Scientist: The site's most distinctive residue is a tyrosine on a target helix, ringed by side chains from our 78-residue minibinder. The target is an AMP-binding enzyme C-terminal domain-containing protein from Ecdysozoa.

Target sequence: MNICMQAVASLYRRLSVAPSELEEVLGKHPQIVDVAVIGIPDDRAGELPRAYVVRKDTDITAENINNYLQDKVSEYKKLKGGIEFVDSIPKSAAGKILRKDLQLLYKTKCSK

Starting binder: SNLIAKIRKFFKSVEENEEIKKLIKELSERIEKGEEPKPEDRELYEAEKKLIKFFKENGIPVVYSEEIYEALTELANQ

Co-folded model of the target and the binder:
């Protein structure tokens, strides 16, 4: 019986929208300097993935990024939470993305 | 505590759904054998859609959470 539940845990990890998977795909884009993905609240989906992108120059747009993703990830993994361009991604001394800081940034900007 | 109760309820929903249990077992076994991804494998993509829908309908968000994964794993080992 627990074998089925162990399989559920494994499948959750595989099938969920992993911020790091999207960050890895987006990080290969030659015009993206740095990227972080978080989940933001949504009434229907529970959460939607949102990207914070540091771009090499101002020519890249959200549309360009979404087109880049179009044939690289499944439809449910697309950035339906939007894309925001930022100057830097908050990181720990060890280089780990501080996702809670990005969550706070989102809440502050959207709760005006 | 509140998260643990949510995960127990989710596991109960899995236990009560024979079709979902069968789907989970079959997909997990294929994936563990390394048979996933024929990327054009329509059966795998449809199964992924069904499981994601089931997770959402039973309160498990689509965006990965390490906290949820750890709770699923902990309770699955009880």
């Amino acid at each position: 019986m627990n074998i089925c539940m162990q399989a559920v845990a494994s499948l959750y990890r595989r099938l969920s929208v992993a911020p790091s998977e999207l960050e890895e795909v987006l990080g290969k884009h030659p015009q993206i300097v740095d990227v972080a993905v978080i989940g933001i609240p949504d009434d229907r989906a529970g959460e939607l993935p949102r990207a914070y992108v540091v771009r090499k120059d101002t020519d890249i747009t959200a549309e360009n990024i979404n087109n880049y993703l179009q044939d690289k990830v499944s439809e449910y993994k697309k950035l339906k939470g939007g894309i925001e361009f930022v100057d830097s991604i908050p990181k720990s001394a060890a280089g780990k993305i501080l996702r809670k800081d990005l969550q706070l940034l989102y809440k502050t900007k959207c709760s005006k | 505590s509140n998260l643990i109760a949510k995960i127990r309820k989710f596991f109960k929903s899995v236990e009560e759904n024979e079709e979902i249990k069968k789907l989970i077992k079959e997909l997990s076994e294929r994936i563990e054998k390394g048979e996933e991804p024929k990327p054009e494998d329509r059966e795998l993509y449809e199964a992924e859609k069904k499981l994601i829908k089931f997770f959402k309908e039973n309160g498990i968000p689509v965006v990965y959470s390490e906290e949820i994964y750890e709770a699923l794993t902990e309770l699955a080992n009880q």

Colleague: That tyrosine is the target's Y12. Its helix also presents M5, V8, L11 and L15, and leads into a loop containing V17. Structures and outcomes here are all computed, not measured: each effect comes from comparing predicted interfaces.

Scientist: Take E15L/F55Y/Y64L/N77H in the binder. E15 has no steady partner, F55 rests on target Y12, and N77 hydrogen-bonds to target Q6. Y64 touches target Y12, R13 and S16 and pairs backbones with V17. Before I order this variant, does it hurt predicted binding?

Colleague: Yes, predicted binding suffers, and the model cannot place the binder reliably. Three contact residues change together, so none can be singled out. The starting design remains the current lead.

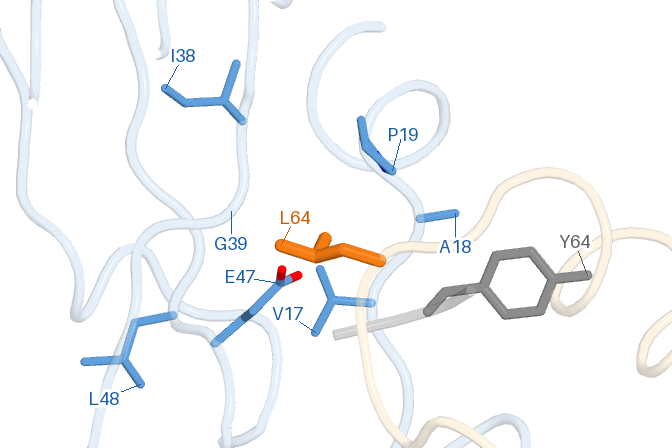
Y64L is shown near target V17, A18 and P19, with the old side chain gray, the new one orange and target residues blue. The close-ups each come from a single predicted structure, whose polar contacts are dashed; a bond that most other predictions lack is treated as absent in the text.

Scientist: Binder E48, in helix 3, lies against target L15. True or false: E48M would cost some predicted binding.

Colleague: True, a great deal, and the binding mode becomes uncertain. Methionine looks a natural partner for leucine, but perhaps this spot needs some polarity. The contacts don't settle it.

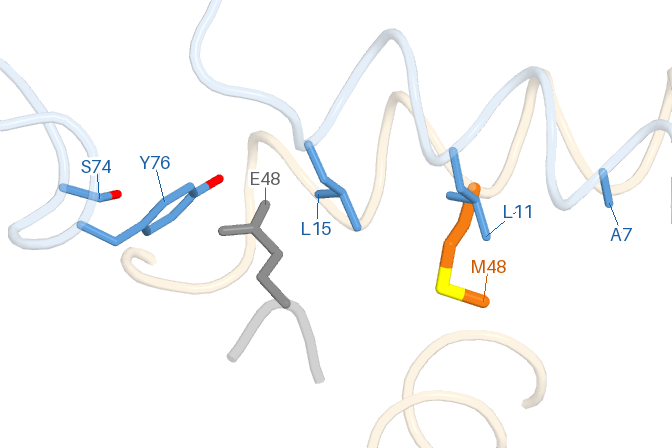
E48M is laid onto the earlier pose near target L11, L15 and Y76.

Scientist: Binder F11 touches target M5 and V8, while A76 touches target M5 and Q6. Does F11Y/A76E lose predicted affinity?

Colleague: Yes, predicted affinity is lost, along with any dependable pose. Both mutations bring polar groups toward the greasy target M5, which may be costly, though their effects can't be separated.

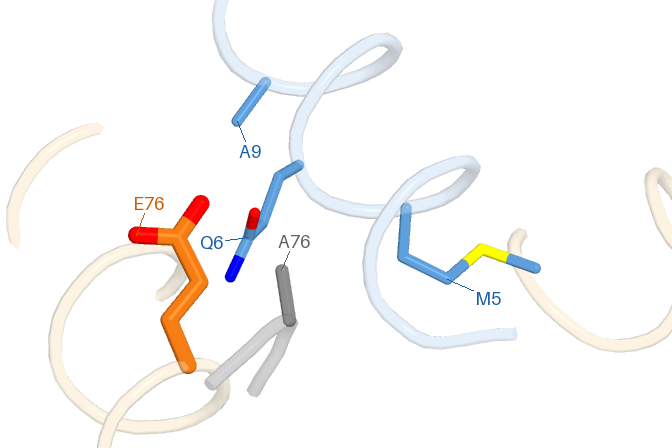
A76E is laid onto the earlier pose beside target M5, Q6 and A9.

Scientist: Binder I52 contacts target L15 and Y76, and L72, in helix 4, contacts target A9 and Y12. Before I52Q/L72I goes on the order sheet, does it hurt?

Colleague: No, it is predicted to help. Q52 keeps both partners, and I72 adds target V8. Binder F55 also gains target L15, and V62 gains target A45 and Y76. The pair may seat the binder more snugly, though neither mutation earns the credit alone. This becomes the current lead.

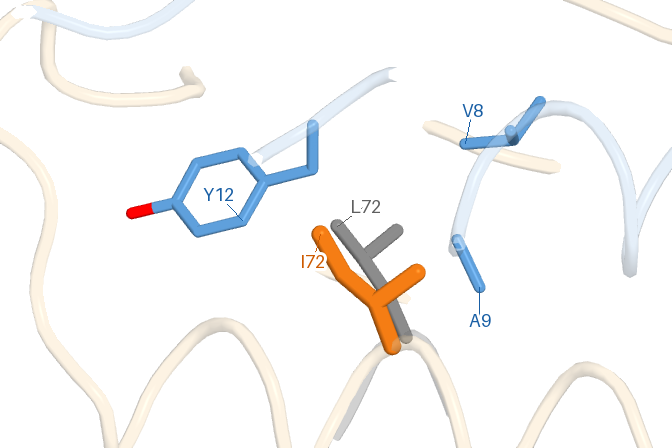
L72I is shown with target V8, A9 and Y12.

Scientist: Binder L44, in helix 3, has no regular contact with the target. True or false: L44E would weaken modelled binding.

Colleague: True, modelled binding drops. E44 finds no partner either, while binder F55 loses target V8 and L15, and V62 loses target Y76. The effect seems indirect, perhaps a shift in how this particular binder sits.

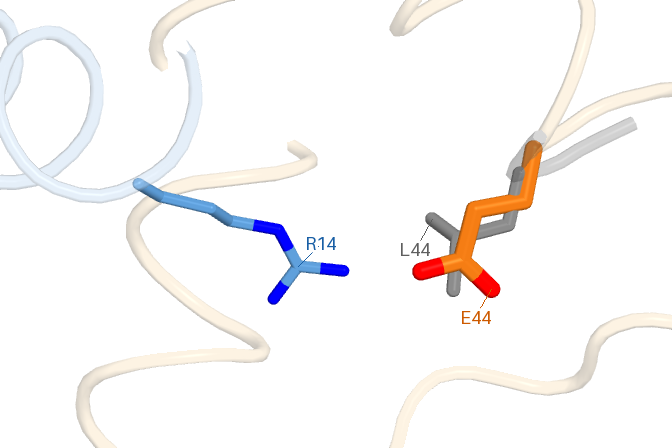
L44E is shown with target R14.

Scientist: Consider F11I/I24V/S28L/I60W. Binder F11 meets target M5 and V8, I24 meets target A7, V8 and L11, S28 touches target L11, and I60 touches target Y12. Is affinity expected to fall?

Colleague: Yes, steeply, and no trustworthy complex emerges. Two side chains shrink and two grow, which could spoil the fit along the target helix even though all the replacements are hydrophobic.

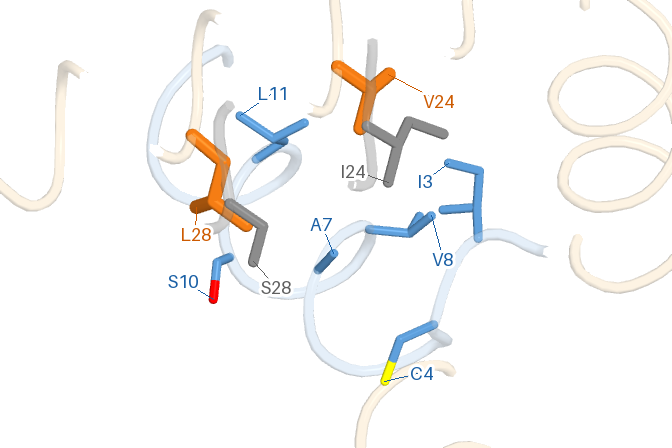
I24V and S28L are shown near target A7, V8, S10 and L11.

Scientist: In F11Y/E48D/L51K/K56M, binder F11 starts against target M5 and V8, and E48 against target L15. L51 grazes target L11 and L15, and K56 touches target A45. If I order it, should I expect poorer binding?

Colleague: Yes, predicted binding suffers badly, with the binder's placement unresolved. A lysine beside two target leucines is a plausible culprit. F11Y appears in a losing variant again, but still with other mutations.

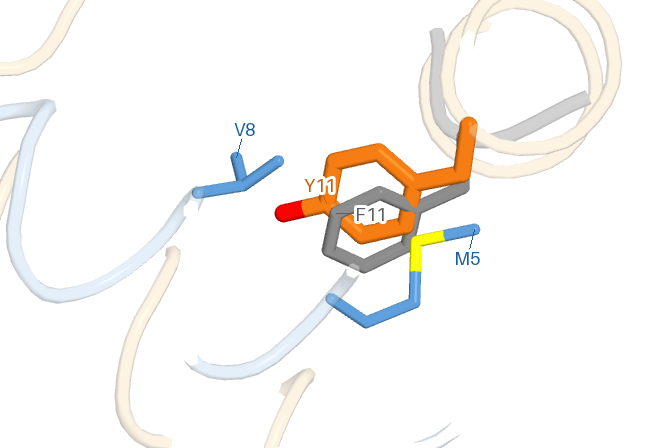
F11Y is laid onto the earlier pose beside target M5 and V8.

Scientist: Binder E15 brushes target M1 and M5, and L51 brushes target L11 and L15. I24 sits against target A7, V8 and L11, and P61 against target E47. True or false: E15Q/I24S/L51V/P61T would cost binding.

Colleague: True, binding is predicted to weaken, and the pose is unreliable. Serine at binder position 24 would leave a hydrophobic patch poorly covered, although the other mutations may contribute.

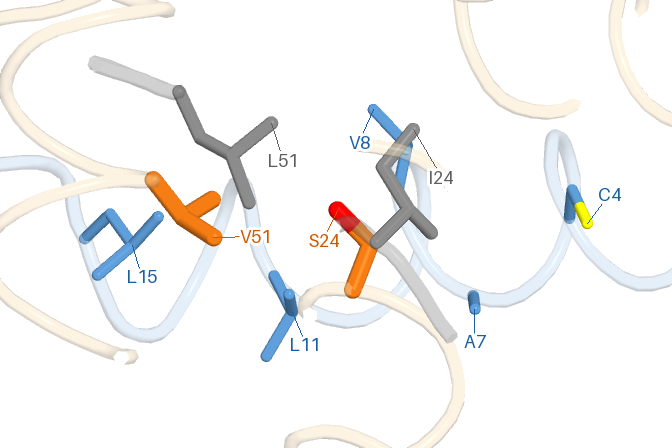
I24S and L51V are shown near target A7, V8, L11 and L15.

Scientist: Neither binder P39, in a loop, nor L44 holds a steady target contact. Does P39A/L44E lose predicted affinity?

Colleague: Yes, it does. A39 still has no partner, while E44 now forms a salt bridge with target R14. An attractive charge pair evidently doesn't guarantee a better interface, and the contacts leave this loss unexplained.

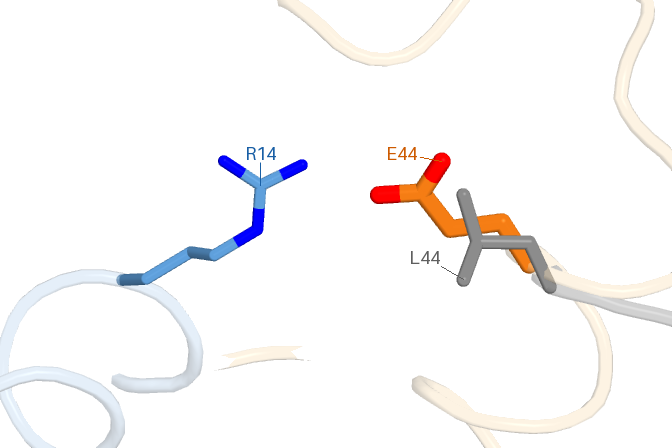
L44E, as part of P39A/L44E, is shown with target R14.

Scientist: Binder Q52 touches target L15 and Y76, and V63 nestles among target P19, G39, E47, L48 and P49. E66 forms a salt bridge with target R13, and Q78 has no partner. Before I order Q52M/V63F/E66Y/Q78S, does it hurt?

Colleague: Yes, computed binding suffers, and no convincing arrangement appears. Phenylalanine may be too large for valine's niche, and tyrosine cannot keep the salt bridge. Either could matter.

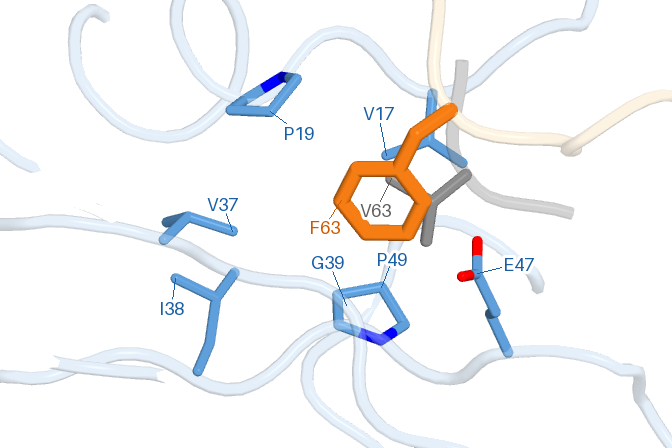
V63F is shown among target P19, G39, E47 and P49.

Scientist: Back to binder E48, against target L15. True or false: E48S would give up some predicted binding.

Colleague: True, predicted binding is lost. S48 only skims target L15. Binder Q52 gains a hydrogen bond to that leucine's backbone, but F55 loses target V8 and L15, and V62 loses target Y76. In these surroundings, the shorter side chain seems to loosen the packing.

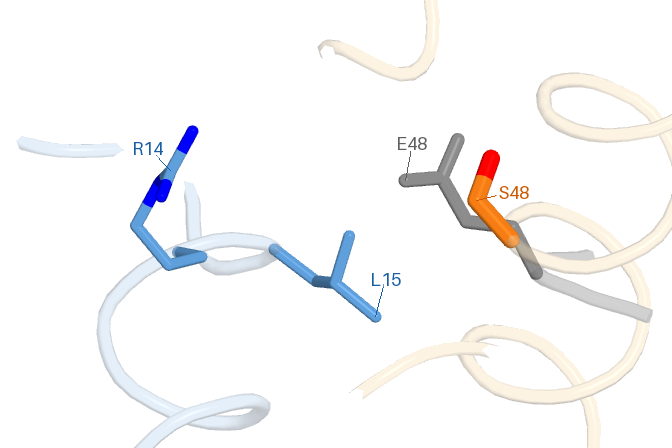
E48S is shown beside target R14 and L15.

Scientist: What about S28M/E48S/Y64N/I68W? Binder S28 touches target L11, E48 target L15, and I68 target Y12. Y64 contacts target Y12, R13, S16 and A18, hydrogen-bonds to R13 and pairs backbones with V17. Does predicted affinity fall?

Colleague: No, it rises greatly, making this the current lead. M28 spans target A7, S10 and L11. S48 touches target L15 and hydrogen-bonds to target Y76, which also gains a hydrogen bond from binder P37's backbone. N64 keeps only the backbone pairing, and W68 lies against target Y12. Some contacts go, including binder E36's salt bridge with target R14.

Scientist: Yet E48S alone is unfavorable.

Colleague: Yes, so its value probably depends on its companions. Better coverage of the target helix and the new bonds to target Y76 may explain the gain, but no single mutation can claim it.

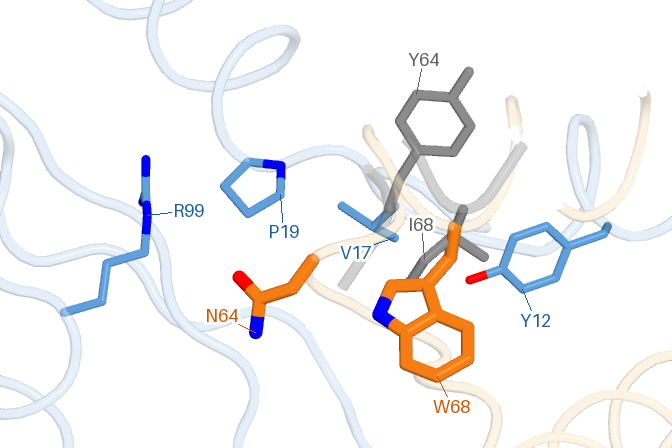
Y64N and I68W are shown near target Y12, V17 and P19, with the old binder laid onto the new pose.

Scientist: Binder F10 touches target V8. Q52 now contacts target L15, A45 and Y76, and hydrogen-bonds to L15's backbone. Before F10K/Q52K goes on the order sheet, does it hurt?

Colleague: Yes, predicted binding suffers. K10 has no steady partner, and K52 keeps target L15 and A45 but loses the hydrogen bond and Y76. Binder P37 loses its bond to target Y76 too. Gains elsewhere, including binder T73 bonding to target R13, apparently don't compensate.

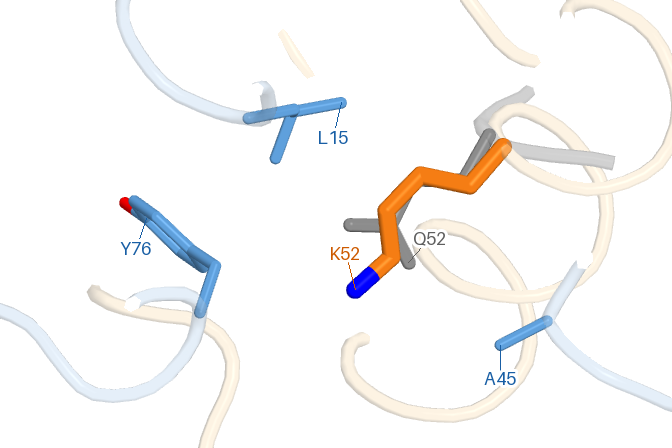
Q52K is shown with target L15, A45 and Y76.

Scientist: Binder Y69, in helix 4, leans on target Y12 and R13. True or false: Y69F would cost predicted binding.

Colleague: True, and heavily; the model no longer settles on a pose. Only a hydroxyl is removed, so that group probably matters. It has no hydrogen bond to the target in the current lead, however, so those contacts don't show why.

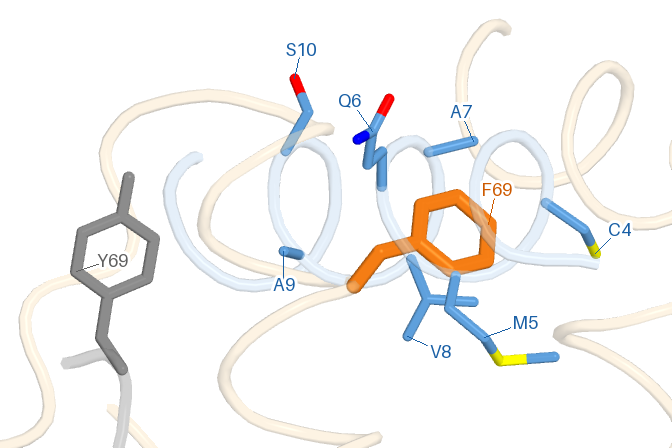
Y69F is laid onto the earlier pose, with target residues C4 through S10 drawn.

Scientist: Binder F55 and I60 both press against target Y12. Does F55N/I60A lose predicted affinity?

Colleague: Yes, by a wide margin, leaving the docking uncertain. Together the mutations strip much of the hydrophobic cover from that tyrosine's ring, which is the likely reason.

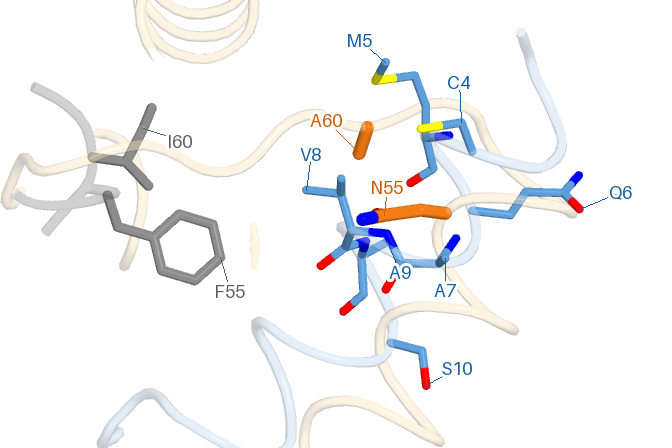
F55N and I60A are laid onto the earlier pose, with target residues C4 through S10 drawn.

Scientist: L44E comes up on the current lead, where binder L44 still lacks a steady partner. Before I order it, does it hurt?

Colleague: No, here it is predicted to help, and it is carried forward. E44 only brushes target Y76. Binder K25 gains target M1, F55 regains target L15, and N64 hydrogen-bonds to target S16. Binder P37's bond and Q52's contact with target Y76 disappear, as does binder Y45's bond to target K80. Given its earlier losses, L44E probably adjusts the overall seating in a way that depends on the surrounding sequence.

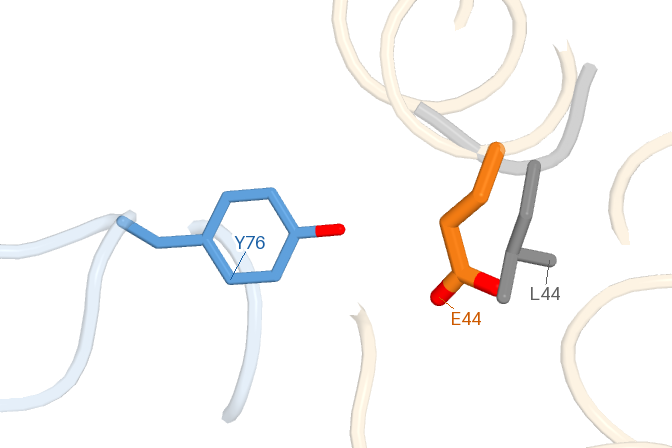
L44E is shown with target Y76.

Scientist: Binder N64 now touches target Y12, hydrogen-bonds to Y12 and S16, and pairs backbones with target V17. True or false: N64I would cost predicted binding.

Colleague: True, the predicted loss is large, with no credible pose. Isoleucine's side chain cannot make hydrogen bonds. Tyrosine and asparagine both can, while the earlier variant carrying leucine also loses, so this position seems to want a polar group.

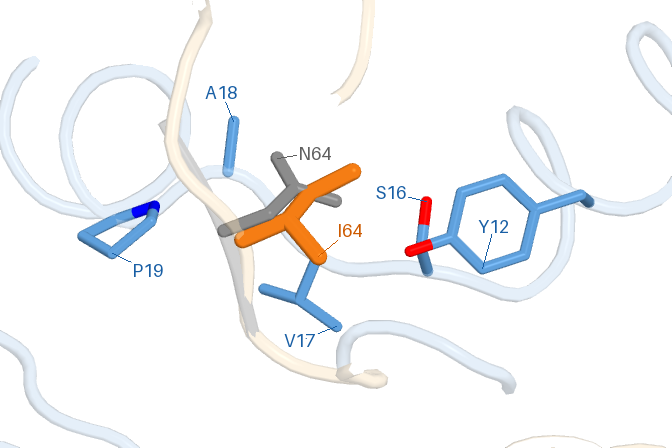
N64I is shown near target Y12, S16 and V17.

Scientist: Which design comes out best overall?

Colleague: The one carrying S28M/L44E/E48S/I52Q/Y64N/I68W/L72I. Its predicted binding is far better than the starting design's, and its interface is modelled with confidence.

Final binder: SNLIAKIRKFFKSVEENEEIKKLIKELMERIEKGEEPKPEDREEYEASKKLQKFFKENGIPVVNSEEWYEAITELANQ

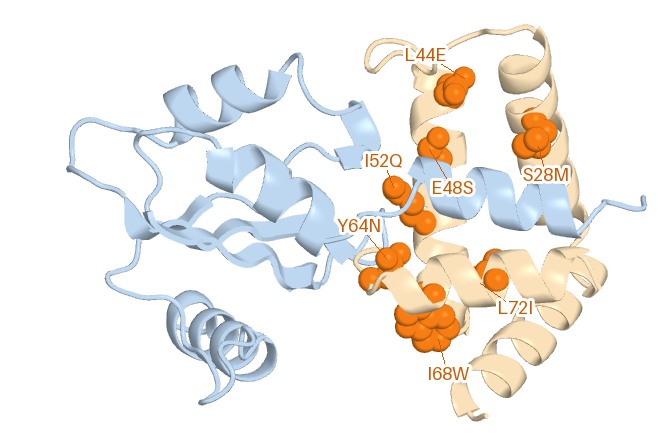
The whole final complex is shown with the target pale blue, the binder pale orange and side chains that differ from the start as orange spheres.

Scientist: So what does this target want from a binder?

Colleague: The predictions favor a hydrophobic collar around target Y12, supplied by binder F55, I60, W68, Y69 and I72. Along the same target helix, binder F10, F11, I24, M28 and L51 cover M5, V8, L11 and L15. In the binder's loop, V62 and N64 pair backbones with target V17, and the compact V63 fits between target P19 and P49.

They also favor specific polar groups. Binder N64 bonds to target Y12 and S16, and Q52 to the backbone of target L15. In the final model, binder Y69 bonds to target S16 and the backbone of A18, which may explain its hydroxyl's value. Binder S48 and E44 are favored only in the right company.

The predictions argue against thinning the cover on target Y12, removing binder Y69's hydroxyl, or placing isoleucine at binder position 64 or methionine at 48. More tentatively, since these mutations come in groups, avoid bulk at binder position 63 and new charges against the target helix's hydrophobic face.